Q: What chemical problem does this site on the Trm112 family protein from Candidatus Nitrosotenuis sp. pose?

A: A binder has to cover a largely hydrophobic surface, built mostly from loops, while accommodating the charged side chains and backbone polar groups among them. All structures and outcomes here are computed, with effects drawn from comparing predicted interfaces, and nothing is measured.

Q: The target sequence is: MNKKMMDMLVCPIDKHFPLELIEIKSKQDIVMEGALFCVKCARFYPIIEEIPIMLPDELRDKKQDMDFLKNNKNTLPQKIIKDAKPWHL

The starting minibinder, our first lead, is: GNKEIKELKEIAESLIKKVAKKVGDKERADKLKNRIIEIFNIVEERGDDDLIPLLIAIIQLLFAIEFAEDDEKKVEKAIKYLEKLVDYIEKKLQ

Co-folded model of the target and the binder:
């Protein structure tokens, strides 16, 4: 994900801006792995292989999202790991 | 309302033109474009504000594809997410 997108991205559920960016793995302006977080509804949106997966709850892949959280539990903030929507650890 | 949906449609139409150049397969690009335009037309005609978040999700995936480097694998993954979203919305509109 190019970080320039942070100036335009809103939560697809409630249109909240700005989203919070958590970088797990980046090269310069490109986030390769990370998370977007909406402080209004507490949803997270994983960034996997540079793609922000900004989908509504019904289209989220629970197995992929749970694996993402497990693999990054020591890097992601506790508000995402323990409390985020649509699911958390 | 209809004003917000119409503004989103104009944004989507502009982005689709740019994204079509990256899809690589002309038939797939044309089909996806027509499906997206039809979704926006149906939602605009119905004035269904409850579907606005899904329209925003389309637009944000189009942005992700436009901003992606010319990396065939990244573009293909983002197109697959977009196609999945389009499939879902079409079923919801039936």
């Amino acid at each position: 994900m190019n970080k320039k997108m942070m100036d335009m991205l809103v939560c697809p559920i409630d249109k909240h801006f700005p989203l919070e960016l958590i970088e797990i793995k980046s090269k310069q302006d490109i986030v390769m792995e990370g998370a977007l977080f909406c402080v209004k509804c507490a949803r997270f949106y994983p960034i996997i292989e540079e793609i922000p997966i900004m989908l509504p709850d019904e289209l989220r892949d629970k197995k992929q999202d749970m694996d993402f959280l497990k693999n990054n539990k020591n890097t992601l903030p506790q508000k995402i790991i323990k409390d985020a929507k649509p699911w958390h650890l | 309302g209809n004003k917000e949906i119409k503004e989103l449609k104009e944004i989507a139409e502009s982005l689709i033109k740019k994204v079509a150049k990256k899809v690589g397969d002309k038939e797939r690009a044309d089909k996806l474009k027509n499906r997206i335009i039809e979704i926006f037309n149906i939602v605009e005609e119905r004035g269904d504000d409850d579907l606005i978040p899904l329209l925003i999700a389309i637009i944000q995936l189009l942005f992700a594809i436009e901003f992606a480097e010319d990396d065939e694998k990244k573009v293909e993954k983002a197109i697959k997410y977009l196609e999945k979203l389009v499939d879902y919305i079409e079923k919801k509109l039936q």

Can L61Q be regarded as beneficial for engaging the target?

A: No, it is predicted to be detrimental. Binder L61, in helix 3, grazes target P52 and L55, and glutamine only grazes I51 and P52. Although binder I56 picks up target P12, a polar amide probably suits these nonpolar surroundings poorly. The starting design stays.

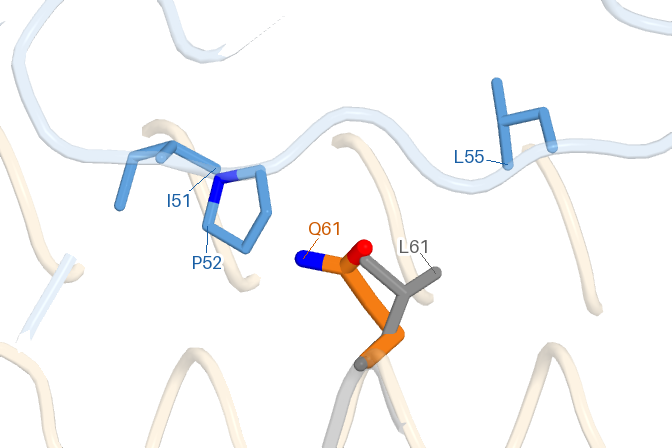
L61Q beside target I51, P52 and L55, with the old side chain gray, the new one orange and target residues blue. The close-ups each come from a single predicted structure, whose polar contacts are dashed; a bond that most other predictions lack is treated as absent in the text.

Q: Say whether F67N/Y81K/K84L raises binding.

A: It doesn't; predicted binding is about flat. Binder position 67 loses target N2, M5 and M8, position 81 keeps target I53 but loses I51, and position 84 gives up its hydrogen bond to the target L59 backbone. New packing elsewhere, on target K15 and M5, may compensate. The current lead is unchanged.

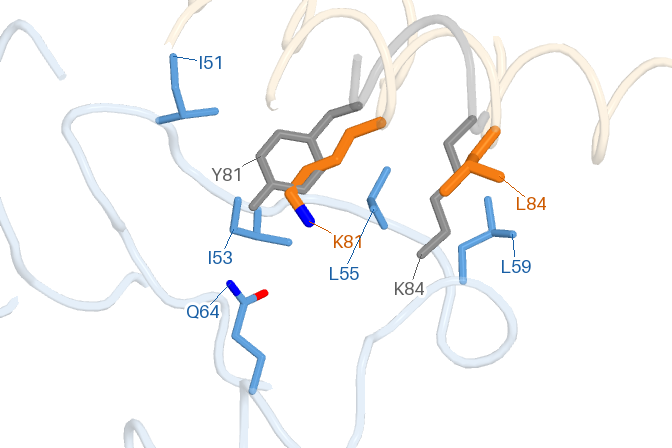
Y81K and K84L with target I51, I53, L55, L59 and Q64.

Q: Should E4R/K77I be considered a gain-of-binding variant?

A: No, it is expected to lose binding and is set aside. Two salt bridges disappear: binder E4 in helix 1 to target K15, and binder K77 in helix 4 to target E49. Arginine finds no stable partner, and isoleucine hardly reaches E49. Lost charge pairing is a plausible cause, though the two shares cannot be separated.

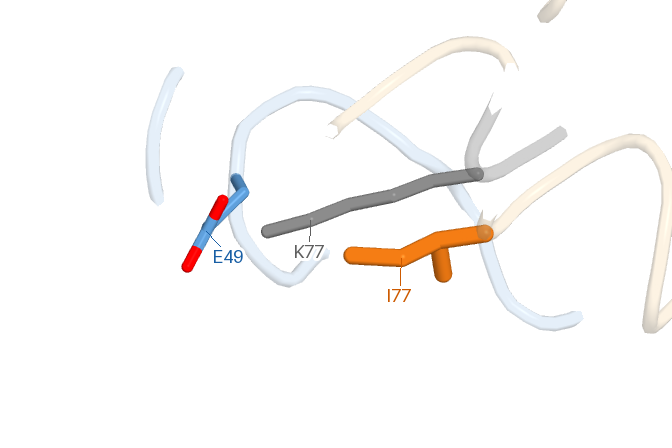
K77I next to target E49.

Q: What happens to binding when the binder carries L61F/E69R?

A: It is predicted to improve, making this the current lead. Where leucine made only glancing contact, binder F61 lies against target I53, M54 and L55. In a binder loop, R69 forms a salt bridge with target E50, whereas glutamate had no lasting contact. Either fuller hydrophobic coverage or the complementary charge could be responsible, or both.

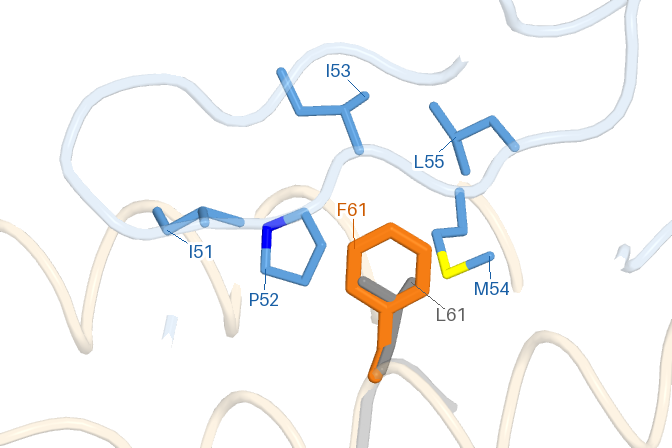
L61F against target I51, P52, I53, M54 and L55.

Q: I'm tempted to drop A57S from the panel. Would that mean missing a better binder?

A: Yes, keep it; modelled binding is stronger, and it becomes the current lead. Binder A57, in helix 3, only brushes target P12 and M54, while serine hydrogen-bonds to the M54 backbone. Satisfying a backbone group with little added bulk seems to outweigh a few lost contacts, including binder K74's salt bridge to target E50.

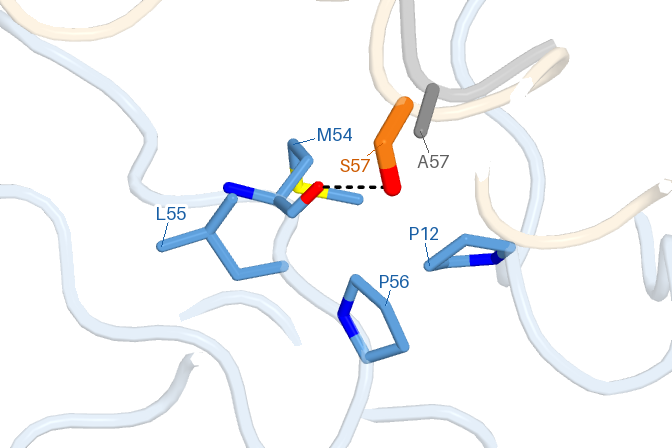
A57S near target P12, M54, L55 and P56.

Q: Predict the effect of F61Y on complex formation.

A: Complex formation is predicted to be disfavoured, so F61 stays. Tyrosine retains target L55 but loses I53, and binder Q60 and A64 lose their packing on target V10 and P52. The extra hydroxyl may be hard to accommodate here, displacing the ring and its neighbours.

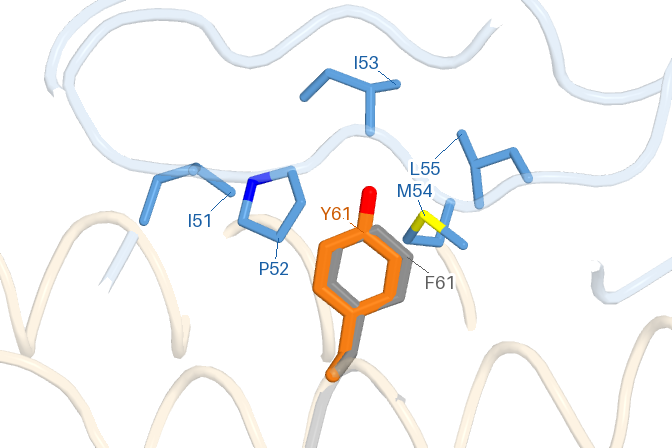
F61Y with target I51, P52, I53, M54 and L55.

Q: Is K74L beneficial for engagement?

A: Yes, it is computed to be beneficial and joins the current lead. Binder K74, in helix 4, rests against target E50 but no longer forms a salt bridge with it. Leucine keeps that packing and adds target I51, so it probably exchanges an underused charge for useful hydrophobic contact.

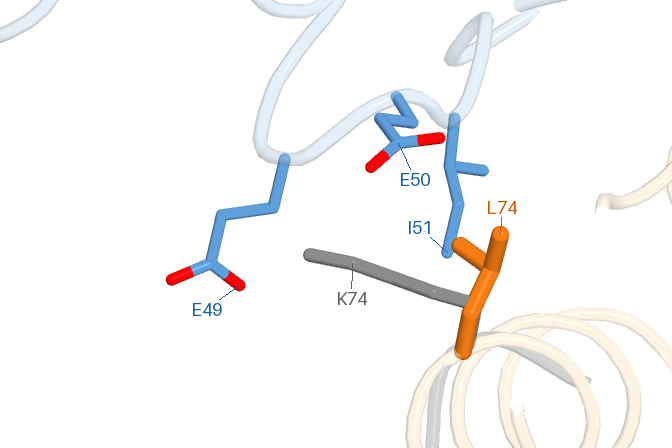
K74L beside target E49, E50 and I51.

Q: Does F61A/A78L raise binding?

A: No, binding comes out about level in the prediction, and neither replacement is kept. Binder position 61 loses target I53 and L55, while L78 in helix 4 settles on target I51, which alanine scarcely reached. That contact, with new ones from binder P53 and L54, may offset the missing ring.

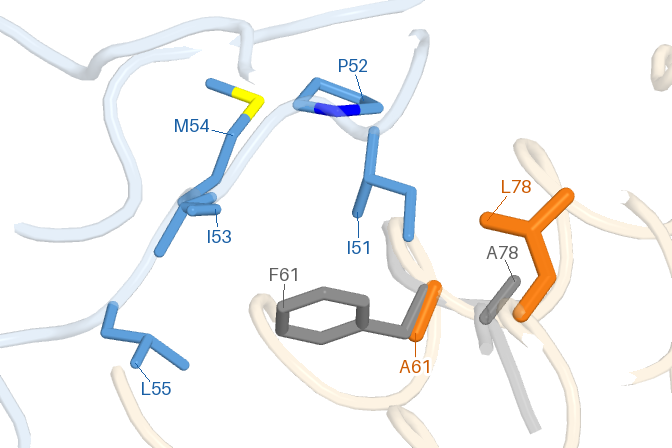
F61A and A78L with target I51, P52, I53, M54 and L55.

Q: Would E4Q/A64Y count as a gain of binding?

A: No, it is predicted to lose binding and is discarded. Binder Q4 cannot keep the salt bridge to target K15. In helix 3, A64 touches only target P52, whereas tyrosine also reaches M1, M5, E50 and I51 and hydrogen-bonds to the E50 backbone. However, binder F61 loses target I53, and R69 loses packing on target I30 and E50. Crowding, the lost charge or both could be to blame.

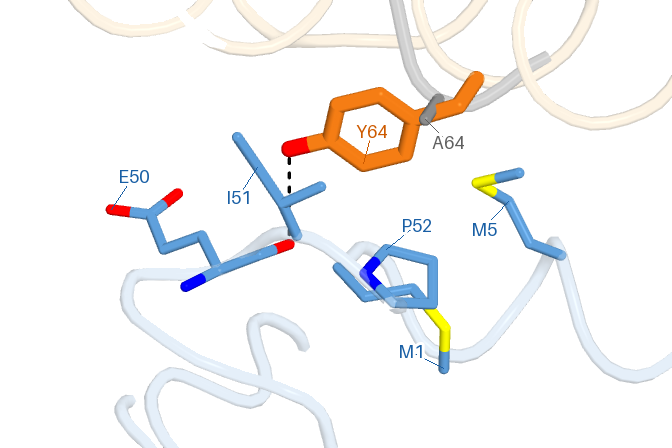
A64Y among target M1, M5, E50, I51 and P52.

Q: What happens to binding with Q60M?

A: It is expected to stay about level, so the current lead stands. Binder Q60, in helix 3, packs against target L9, V10 and M54 and hydrogen-bonds to the V10 backbone. Methionine preserves the packing without the bond, suggesting that a nonpolar side chain can do without it.

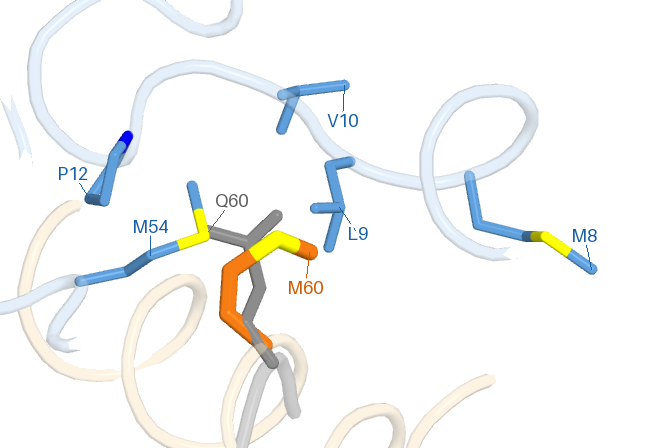
Q60M with target M8, L9, V10, P12 and M54.

Q: Would leaving out Q60N mean missing a better binder?

A: No, it is predicted to bind about the same and is not adopted. The shorter amide keeps the bond to the target V10 backbone and the contacts with L9 and M54, but loses packing on V10. This binder position appears to accept either polar or nonpolar side chains.

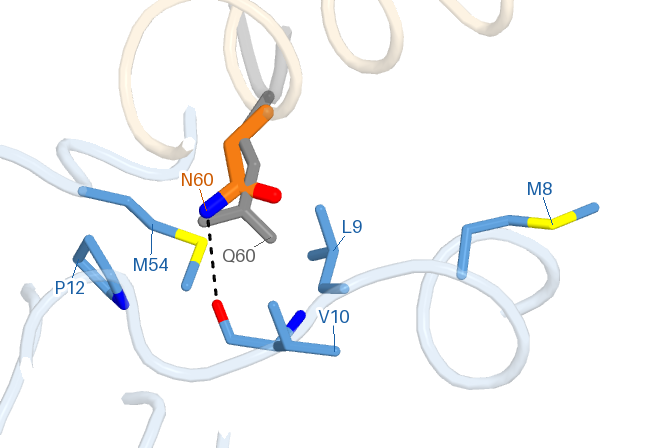
Q60N with target M8, L9, V10, P12 and M54.

Q: How should E4D affect complex formation?

A: It is predicted to leave it essentially unaffected, and binder E4 remains. Aspartate stops packing against target K15 but holds the salt bridge, which suggests that charge matters more here than length.

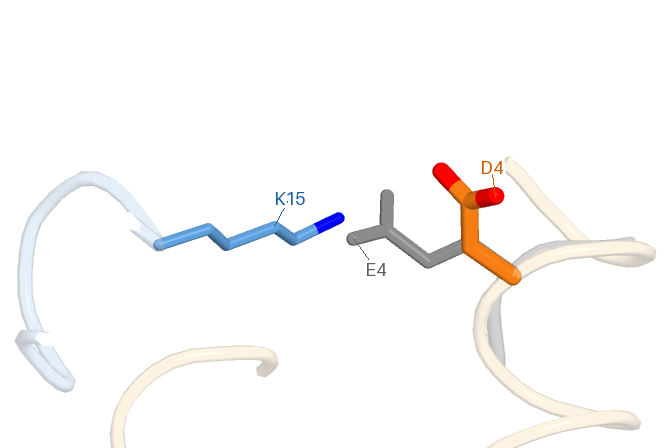
E4D facing target K15.

Q: Can F61I be considered beneficial?

A: No, the prediction is that it is detrimental, and F61 is retained. Isoleucine loses target I53 and merely skims L55. Hydrophobicity alone seems insufficient, as the branched side chain probably lacks the ring's reach.

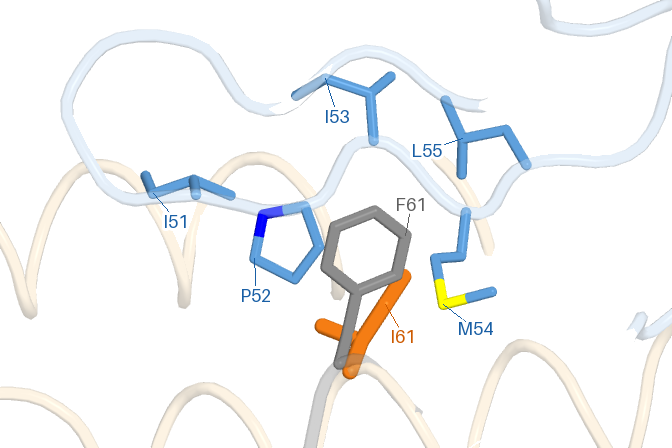
F61I beside target I51, P52, I53, M54 and L55.

Q: Say whether R69K/Y81D strengthens binding.

A: It doesn't; predicted binding drops sharply, and the variant is rejected. Despite its charge, binder K69 holds neither the salt bridge to target E50 nor the packing on I30. Binder D81 loses target I51 and barely meets I53, and binder Q60, F61 and K77 also lose contacts. A short carboxylate beside isoleucines is probably costly, but its share is unknown, and lysine there was tolerated in another combination.

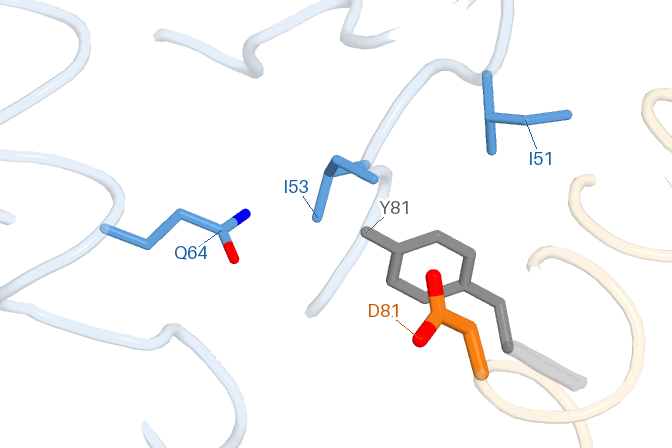
Y81D near target I51, I53 and Q64.

Q: Is A64E a gain-of-binding variant?

A: No, it loses binding in the model, so alanine stays. Glutamate adds target M5 to the P52 contact, but binder F61 loses target I53, as it does alongside Y64. This position probably has little room for a larger side chain, and these nonpolar neighbours offer a charge no partner.

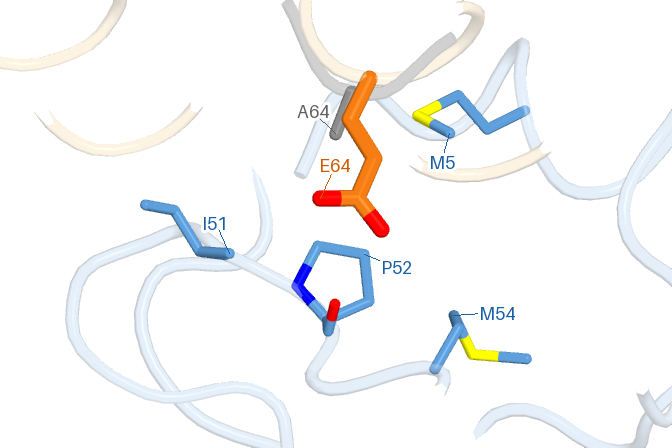
A64E with target M5, I51, P52 and M54.

Q: What happens when the binder carries E4D/P53I/Y81W?

A: Predicted binding deteriorates greatly, and the current lead is unchanged. Binder D4 now loses target K15. Isoleucine at binder position 53, in helix 3, presses on target P12 and K15, where proline lightly touched P12, I13 and P56. Binder W81 keeps target I51 and I53, but binder S57 loses its backbone hydrogen bond, and I56 and Q60 lose packing. Since E4D alone is neutral, the added bulk may be shifting helix 3, though no single replacement can be blamed.

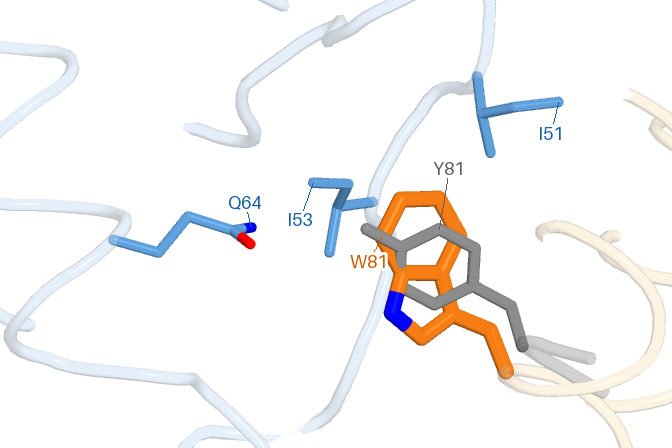
Y81W beside target I51, I53 and Q64.

Q: Would dropping L54F/Q60M/L85V mean missing a better binder?

A: Yes, keep it; it is predicted to bind better and becomes the current lead. Binder F54, in helix 3, lies on target P56 and E58, which leucine only grazed. M60 again keeps target L9, V10 and M54 without the hydrogen bond, and binder position 85, in helix 4, moves from target L55 to L59. Binder S57 also gains target P56, and F61 regains M54. Q60M alone is neutral, so the gain probably involves the other two replacements or the combination.

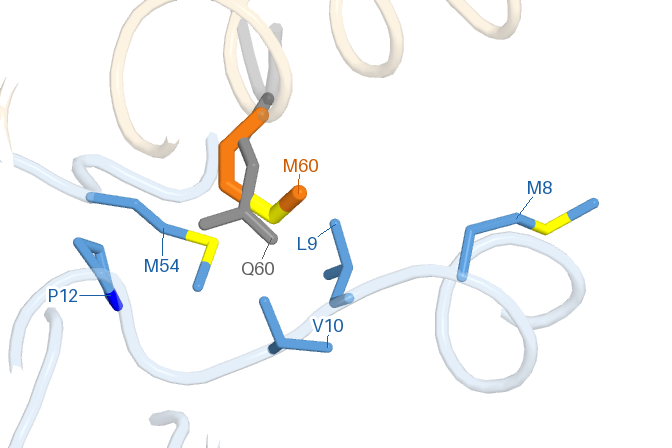
Q60M with target M8, L9, V10, P12 and M54.

Q: Which design is best overall?

A: That last variant, which carries L54F/A57S/Q60M/L61F/E69R/K74L/L85V. It is predicted to bind far better than the starting design, with a confidently modelled interface.

Its sequence is: GNKEIKELKEIAESLIKKVAKKVGDKERADKLKNRIIEIFNIVEERGDDDLIPFLISIIMFLFAIEFARDDEKLVEKAIKYLEKVVDYIEKKLQ

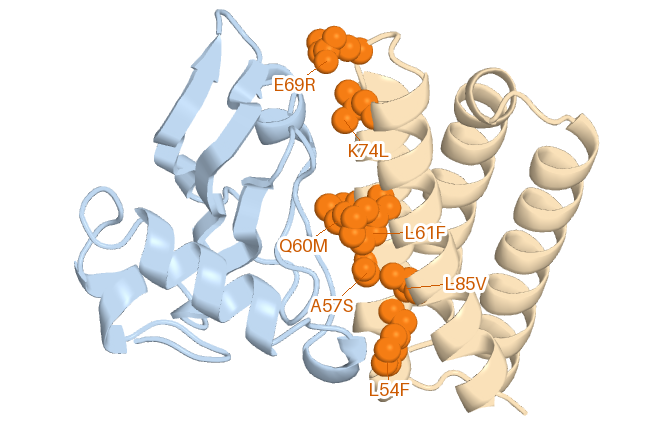
The whole final complex, with the target pale blue, the binder pale orange and side chains that differ from the start as orange spheres.

Q: What does this target want from a binder?

A: The predictions favor nonpolar coverage of the target stretch from I51 to L59, mainly by helices 3 and 4. Binder F61 spans target I53 to L55, L74 and Y81 cover I51, and F54, V85 and Y88 cover P56, E58 and L59 between them. Binder F63 and F67 lie on the target helix bearing M8, while position 60 accepts methionine, glutamine or asparagine.

They also favor small side chains at two binder positions: serine at 57, bonding to the target M54 backbone, and alanine at 64, against target P52. The preferred designs pair charges too, with an acid at binder position 4 for target K15, R69 for target E50 and K77 for target E49, although those pairs are never removed singly.

The predictions argue against glutamine, tyrosine or isoleucine at binder position 61 and glutamate at 64. Less certainly, because they appear only in combinations, avoid tyrosine at 64, aspartate or tryptophan at 81, isoleucine at 53, and replacements that break the salt bridges.